The target was a DUF3024 domain-containing protein from an unclassified Shewanella. The site combined an acidic C-terminal loop with a neighbouring, largely hydrophobic patch.

Target sequence: MAISEFEIKRCEKELDKFIDEHRPPVHVRDQLDISYQIENQSVVLFEIRANFRNPSEKLDIPIAKATYVKTQKVWKIYWQKSDLKWHVYEPVATVKHLEDFLNVVGQNEYDCFFS

Starting nanobody: EVQLVESGGGLVQAGGSLRLSCAASGRTFSNKRMGWFRQAPGKERTFVARISPKGGGTYYADSVKGRFTISRDNAKNTVYLQMNSLKPEDTAIYYCAAYSSIFISLDWDYWGQGTQVTVSS

Backbone model:
């Protein structure tokens, strides 16, 4: 089941709140920031960094993903390891609500998200 | 705003033990990474230990591994440092610190006033 327009707006509201709460101070944002994308049934969180080779360019680095699984009515949580592949986040593999995913990432209990 | 108050410092003989406590104000304690740092006279403040928001992750400086244990009680908004097998080299002002950012690379946000630990030979 695709995410409905109403559900997308709700996700955006929750994600915007997360970004606002966790963004670095304004004076750091040229070097380090965060963003999100919603695509299909997934929410992806990104770390934004200045490109070392060309500091005027920004790199969007995927760090965490939640994918909604319709049959189970849960969000599966993934993180991206150094192999640049998505791996299940074993400490908390699934959650019921998107807000729970954002709380897991924000706590960053095992330092798996954000650098 | 978070305020941090350390206690439990004092004078102790080498080989002895002390437990430091850090009482934190604020309802957001349970979502913060907490840590202990120390500063010997004339030296820079150095990392001792840190603990994740739920207590599942602990990390120690090599100089204290096996002797010090960090823990937290989120119901009491308190973080502890159990210091065993103390050495004269452990003499320092010990600071409690809190970190609210999700970025590990940024500096710690909040600091206590410090508590003196003196280890005599």
């Amino acid at each position: 089941m695709a995410i409905s327009e109403f559900e997308i707006k709700r996700c955006e509201k929750e994600l915007d709140k997360f970004i606002d709460e966790h963004r670095p101070p304004v004076h750091v944002r040229d070097q380090l920031d965060i963003s999100y994308q919603i695509e299909n049934q997934s929410v992806v969180l990104f770390e934004i960094r200045a490109n070392f080779r060309n500091p005027s360019e920004k790199l969007d680095i995927p760090i965490a993903k939640a994918t909604y699984v319709k049959t189970q009515k849960v969000w599966k949580i993934y993180w991206q390891k150094s192999d640049l592949k998505w791996h299940v986040y074993e400490p908390v593999a699934t959650v019921k609500h998107l807000e729970d995913f954002l709380n897991v990432v924000g706590q960053n209990e095992y330092d798996c998200f954000f650098s | 705003e978070v305020q941090l108050v350390e206690s439990g410092g004092g004078l102790v003989q080498a080989g002895g033990s002390l437990r430091l406590s850090c009482a934190a104000s604020g309802r957001t304690f349970s979502n913060k990474r907490m840590g202990w740092f120390r500063q010997a006279p004339g030296k820079e403040r150095t990392f001792v230990a840190r603990i994740s928001p739920k207590g599942g992750g602990t990390y120690y400086a090599d100089s204290v591994k096996g002797r010090f244990t960090i823990s937290r009680d989120n119901a009491k908004n308190t973080v502890y440092l159990q210091m065993n097998s103390l050495k004269p080299e452990d003499t320092a002002i010990y600071y409690c610190a809190a970190y609210s950012s999700i970025f590990i690379s940024l500096d710690w946000d909040y600091w206590g006033q410090g508590t003196q630990v003196t280890v005599s030979s």

Numbering is sequential along each chain, not an antibody scheme. All structures and binding effects here were predicted by computation, not measured.

Initially, the nanobody's CDR2 held target E109, its R33 and R50 paired with target D111, and its CDR3 covered the patch around target L32 and F114. Each variant mutated the incumbent, meaning the best nanobody so far, and was compared with it.

## Variant 1: R33->Y

In CDR1, R33 formed a salt bridge with target D111 and hydrogen-bonded to the target's N108 backbone. Tyrosine was predicted to be severely damaging. No reliable pose emerged, plausibly because a neutral ring could not replace the charge pairing.

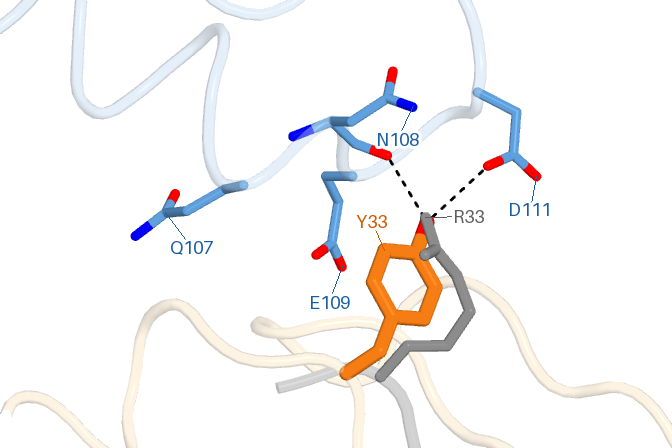
R33->Y near target N108 and D111, with the old side chain gray, the new one orange and target residues blue. These views use one predicted model apiece and draw its polar contacts as dashes; only those that persist from model to model count as bonds in the text.

## Variant 2: P53->G and G57->N

In CDR2, P53 grazed target Q107 and E109, and G57 grazed target E109 and Y110. The pair was predicted to be tolerated, without displacing the incumbent. G53's backbone bonded to E109, while N57 lay against Y110 and bonded to target D111. Added flexibility may have offset these contacts.

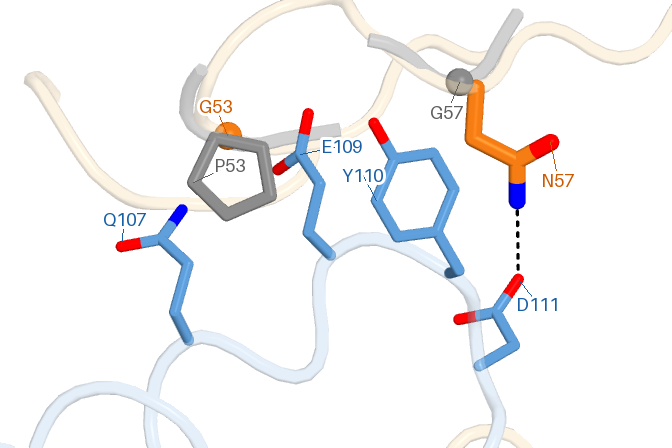
P53->G and G57->N beside target Q107, E109, Y110 and D111.

## Variant 3: S52->T and I102->F

S52 in CDR2 hydrogen-bonded to target E109, and I102 in CDR3 nestled against target H22, G106 and F114. Enlarging both was predicted to be very damaging. The complex could not be placed confidently, and crowding at either position might explain why.

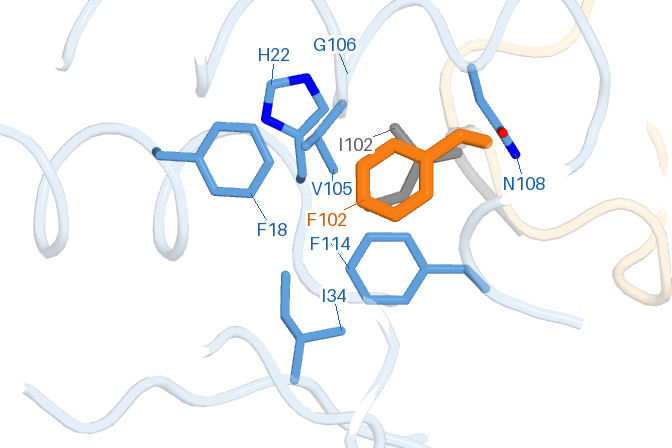
I102->F among target H22, G106 and F114.

## Variant 4: G56->I

G56 in CDR2 offered a backbone hydrogen bond to target E109. Isoleucine came out as damaging in the prediction, with an uncertain pose. A branched residue probably fitted poorly in this glycine-rich turn.

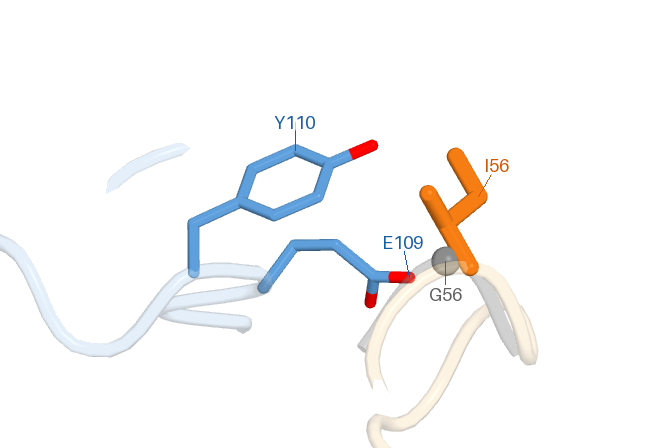
G56->I laid onto the incumbent's pose, near target E109 and Y110.

## Variant 5: S100->D

S100 in CDR3 had no consistent target contact. Aspartate was predicted to be neutral in effect and was not kept. It found no partner either.

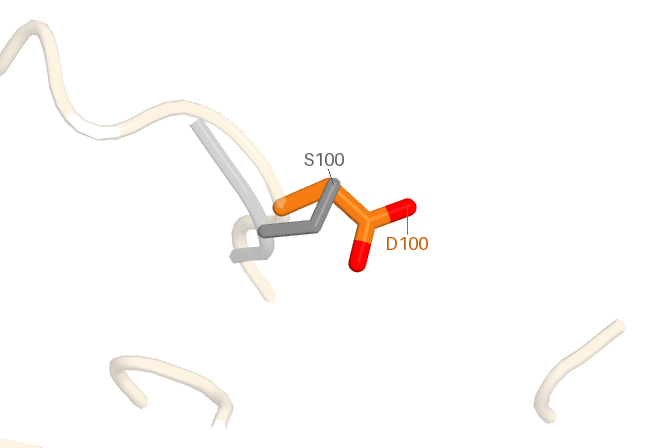
S100->D, with no target residue close enough to draw.

## Variant 6: S52->G and K54->L

S52 bonded to target E109, while K54 touched and hydrogen-bonded to both target Q107 and E109. Together the mutations were predicted to be advantageous, and both entered the incumbent.

L54 kept the packing and the backbone bond to E109 but gave up the bond to Q107. G52 only brushed E109, and binder Y59 lost its bond to target D111, but binder G57 gained a backbone bond to E109. The turn may have closed more snugly around the glutamate, though neither mutation could be credited alone.

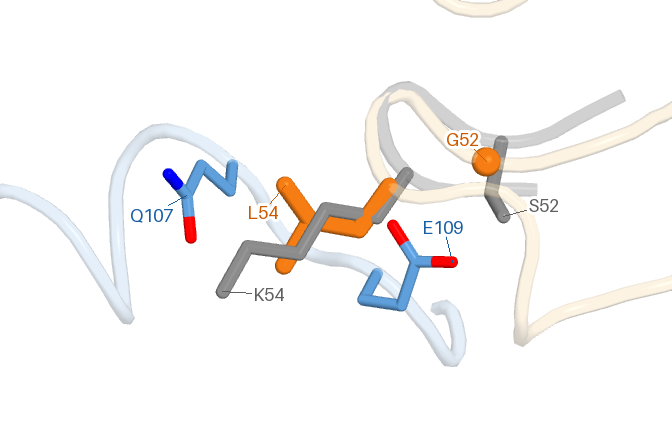
S52->G and K54->L beside target Q107 and E109.

## Variant 7: I104->L and D107->P

In CDR3, I104 rested against target D111 and S115, pairing backbones with the latter, while D107 had no steady partner. The prediction rated this combination advantageous, and it was carried forward. L104 made the same contacts and P107 added none, so contacts did not explain the gain. Better shape fit or a stiffer loop might.

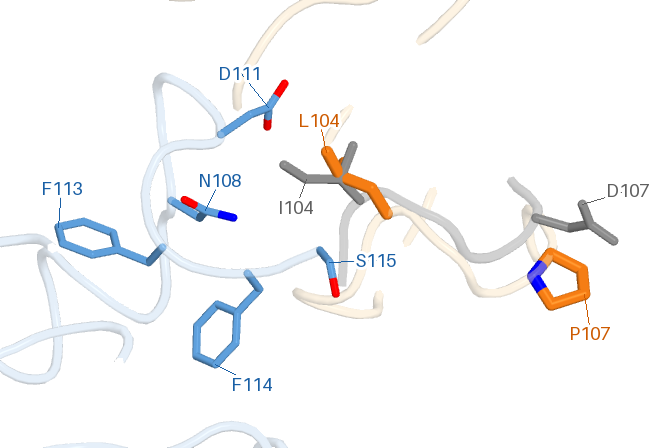
I104->L and D107->P with target D111, F114 and S115.

## Variant 8: G57->F and F103->L

G57's backbone bonded to target E109, and F103 in CDR3 sat among target P24, L32, I34, E47 and F114. The predicted effect was strongly damaging. F57 added packing along target E109 to D111 and L103 kept the same neighbours, but binder L104 and S105 each lost a bond to target S115. The smaller leucine may have shifted CDR3, although F57 could also have contributed.

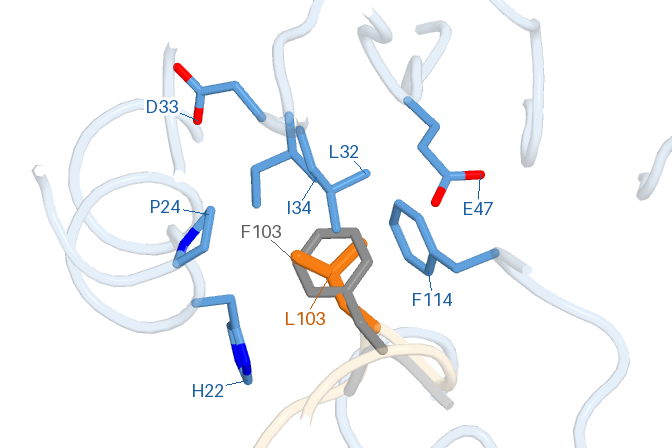
F103->L among target P24, L32, I34, E47 and F114.

## Variant 9: G55->N and Y59->S

In CDR2, G55's backbone bonded to target E109, while Y59 leaned on target Y110 and D111 and bonded to the Y110 backbone. These changes were predicted to be damaging. N55 retained its bond, but S59 had no lasting contact. Losing the ring or disturbing the turn could each have been responsible.

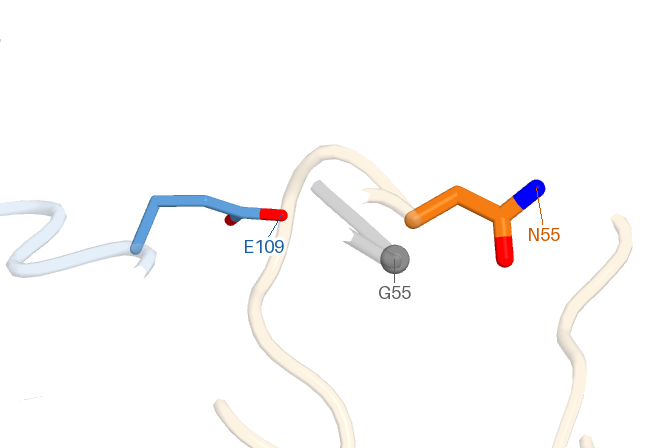
G55->N next to target E109.

## Variant 10: G55->S and I102->R

G55 helped hold target E109, and I102 touched target H22, G106 and F114, with a backbone bond to target N108. Modelling found the pair severely damaging and gave no trustworthy pose. Burying a charge was a likely cost, though the lost glycine may also have mattered.

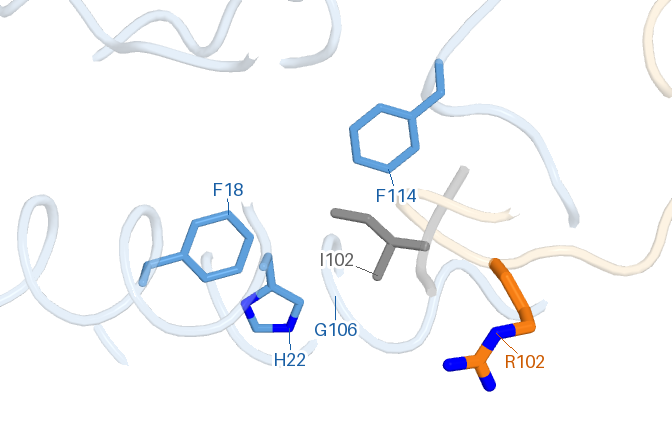
I102->R near target F18, H22, G106 and F114.

## Variant 11: P53->R and L54->H

Both CDR2 residues lay against target Q107 and E109. Replacing them was predicted to be damaging. R53 added hydrogen bonds to both, but neither new residue packed against E109, and binder G57 lost its bond to it. Enclosing the glutamate seemed to matter more than adding polar contacts.

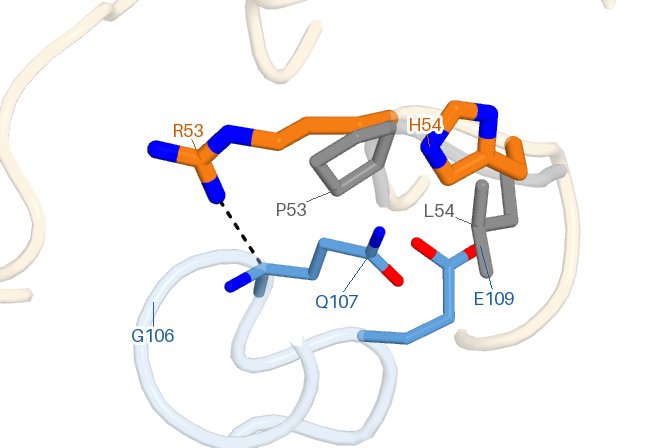
P53->R and L54->H beside target G106, Q107 and E109.

## Variant 12: G57->N and L104->M

G57 bonded to target E109 through its backbone, and L104 packed against target D111 and S115. The computed outcome was damaging. N57 gained contacts from target E109 to D111, whereas M104 kept only its backbone pairing with S115. Since N57 had been tolerated in variant 2, the lost packing was the likelier cause, though the backgrounds differed.

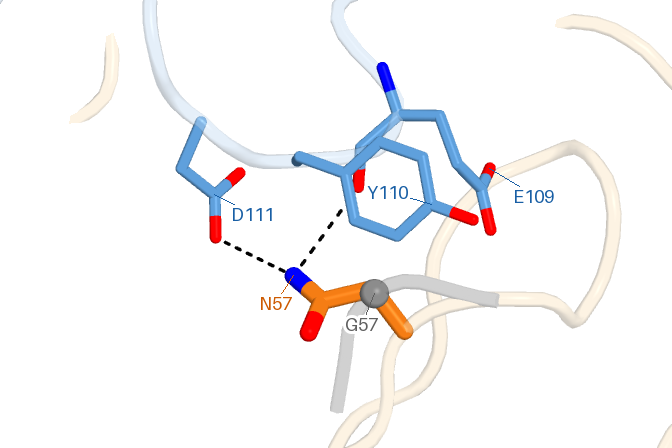
G57->N with target E109, Y110 and D111.

## Variant 13: G55->K

G55 supplied one of the backbone bonds to target E109. Lysine was predicted to be highly damaging, despite its complementary charge. K55 scarcely reached E109, binder L54 lost hold of it, and binder G57 switched to the glutamate's backbone. The turn probably relied on a conformation that glycine adopts most easily.

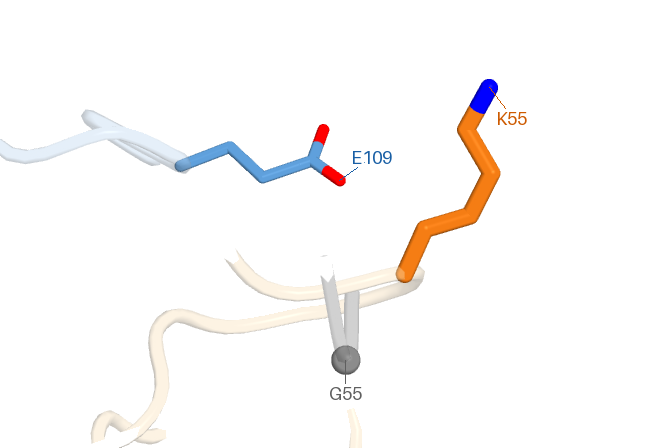
G55->K beside target E109.

## Variant 14: R50->F

R50 in CDR2 formed a salt bridge with target D111. A heavily damaging effect was predicted for phenylalanine. The ring still touched D111, but binder S105 lost a bond to target S115. Packing apparently could not substitute for charge compensation.

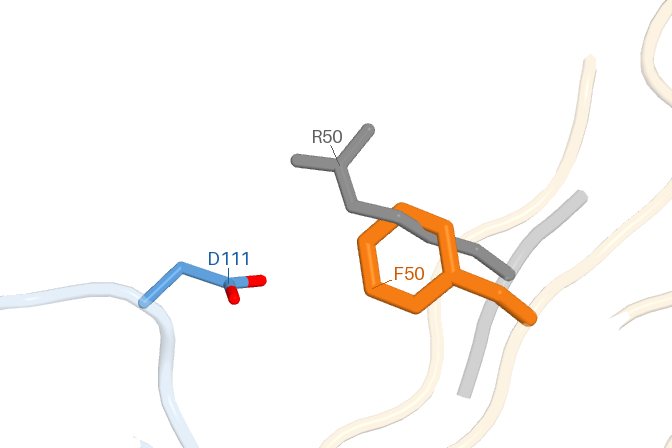
R50->F next to target D111.

## Variant 15: R50->Y and G56->R

R50 paired with target D111, and G56's backbone bonded to target E109. This variant was predicted to be very damaging, with no dependable pose. Both positions had already proved sensitive, and an arginine elsewhere in CDR2 seemingly could not stand in for R50.

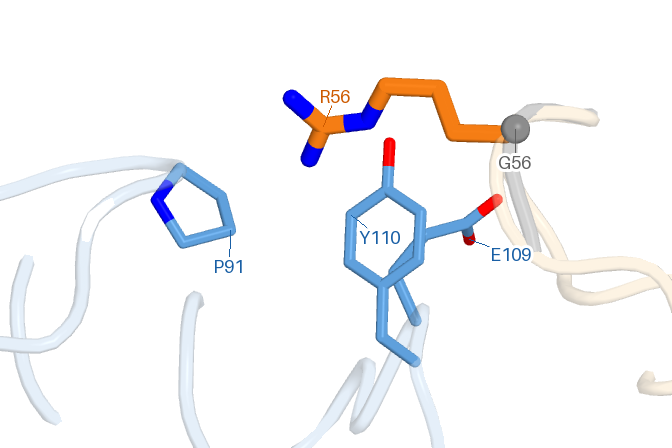
G56->R laid onto the incumbent's pose, near target P91, E109 and Y110.

## Variant 16: G57->F

G57 contributed a backbone bond to target E109. On its own, phenylalanine was predicted to be damaging. It kept that bond and added packing against target Y110, so the contacts offered no explanation. The larger loss in variant 8 suggested that F103->L had carried its own cost.

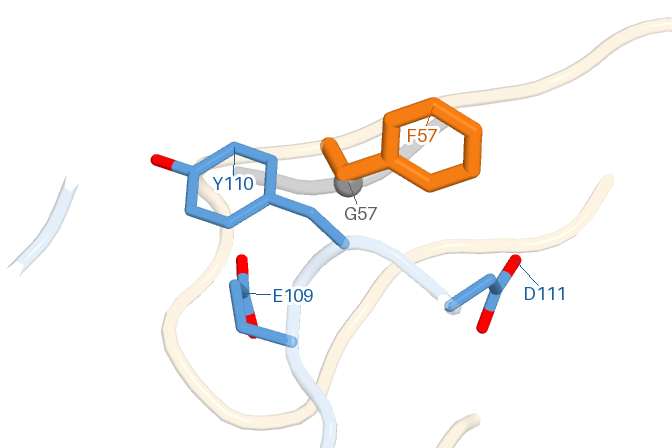
G57->F beside target E109, Y110 and D111.

## Variant 17: S105->R

S105 in CDR3 hydrogen-bonded to target R49 and the target's S115 backbone. Arginine was predicted to be tolerated, leaving the incumbent in place. It lost those bonds and approached the like-charged R49, but new packing against target L32 and S115 may have compensated.

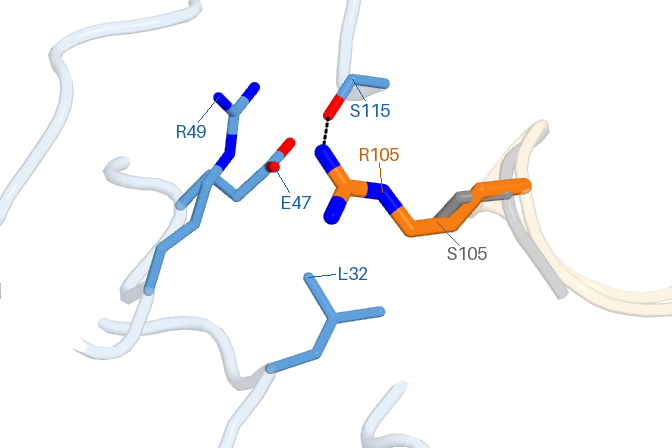
S105->R among target L32, E47, R49 and S115.

## Variant 18: L104->E

L104 touched target D111 and S115 and paired backbones with S115. The prediction for glutamate was damaging. Those contacts vanished, along with a bond from binder S105 to S115. E104 sat close to D111, making charge repulsion a likely cause.

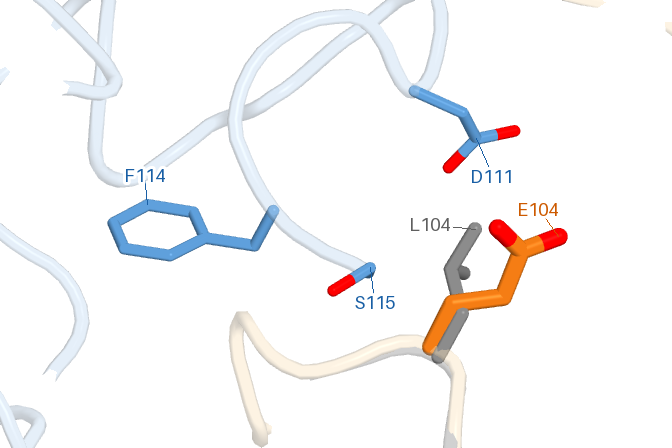
L104->E near target D111, F114 and S115.

## Variant 19: Y99->H

Y99 in CDR3 made no persistent target contact. Histidine was predicted to be strongly advantageous and joined the incumbent. It made no steady contact either, leaving the gain unexplained, although an effect on CDR3 conformation was possible.

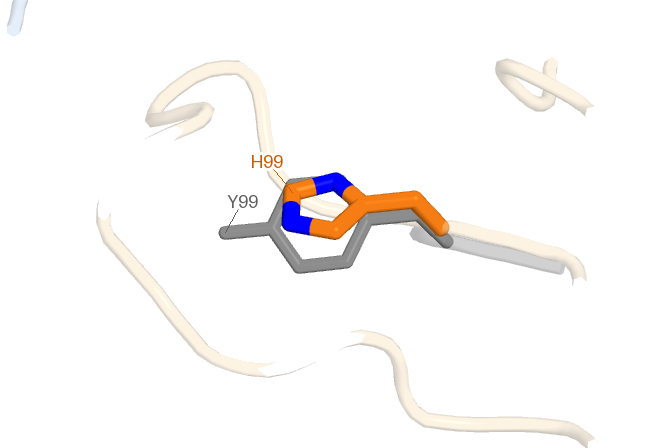
Y99->H, with no target residue close enough to draw.

## The resulting design

The best design carried S52->G, K54->L, Y99->H, I104->L and D107->P. It was predicted to be far better than the start, with a confidently modelled interface.

Final sequence: EVQLVESGGGLVQAGGSLRLSCAASGRTFSNKRMGWFRQAPGKERTFVARIGPLGGGTYYADSVKGRFTISRDNAKNTVYLQMNSLKPEDTAIYYCAAHSSIFLSLPWDYWGQGTQVTVSS

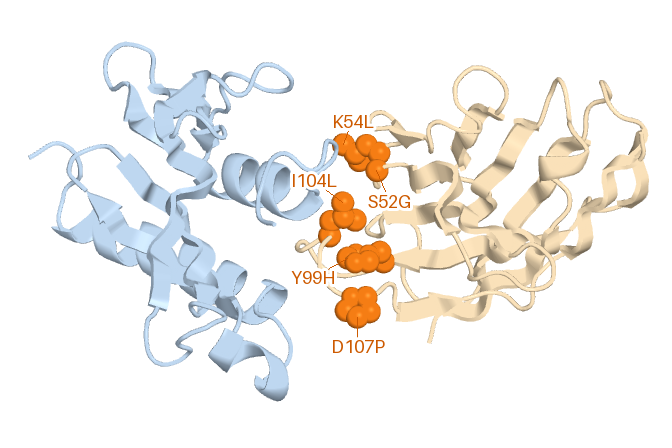
The final complex, with the target pale blue, the binder pale orange and side chains that differ from the start as orange spheres.

At the target's acidic loop, the predictions favored arginines at binder positions 33 and 50 for D111, and backbone hydrogen bonds from binder L54 and G55 to G57 for E109. Binder P53 and Y59 packed alongside. In CDR3, they favored aliphatic I102 and aromatic F103 on the hydrophobic patch, with L106 against target L32 and L104 pairing with target S115. Histidine was preferred to tyrosine at binder position 99, despite making no steady contact.

The changes to avoid were aromatics in place of either arginine, bulky residues in the glycine turn, an acid next to target D111 and, less certainly, a larger residue at binder position 102 or a smaller one at 103.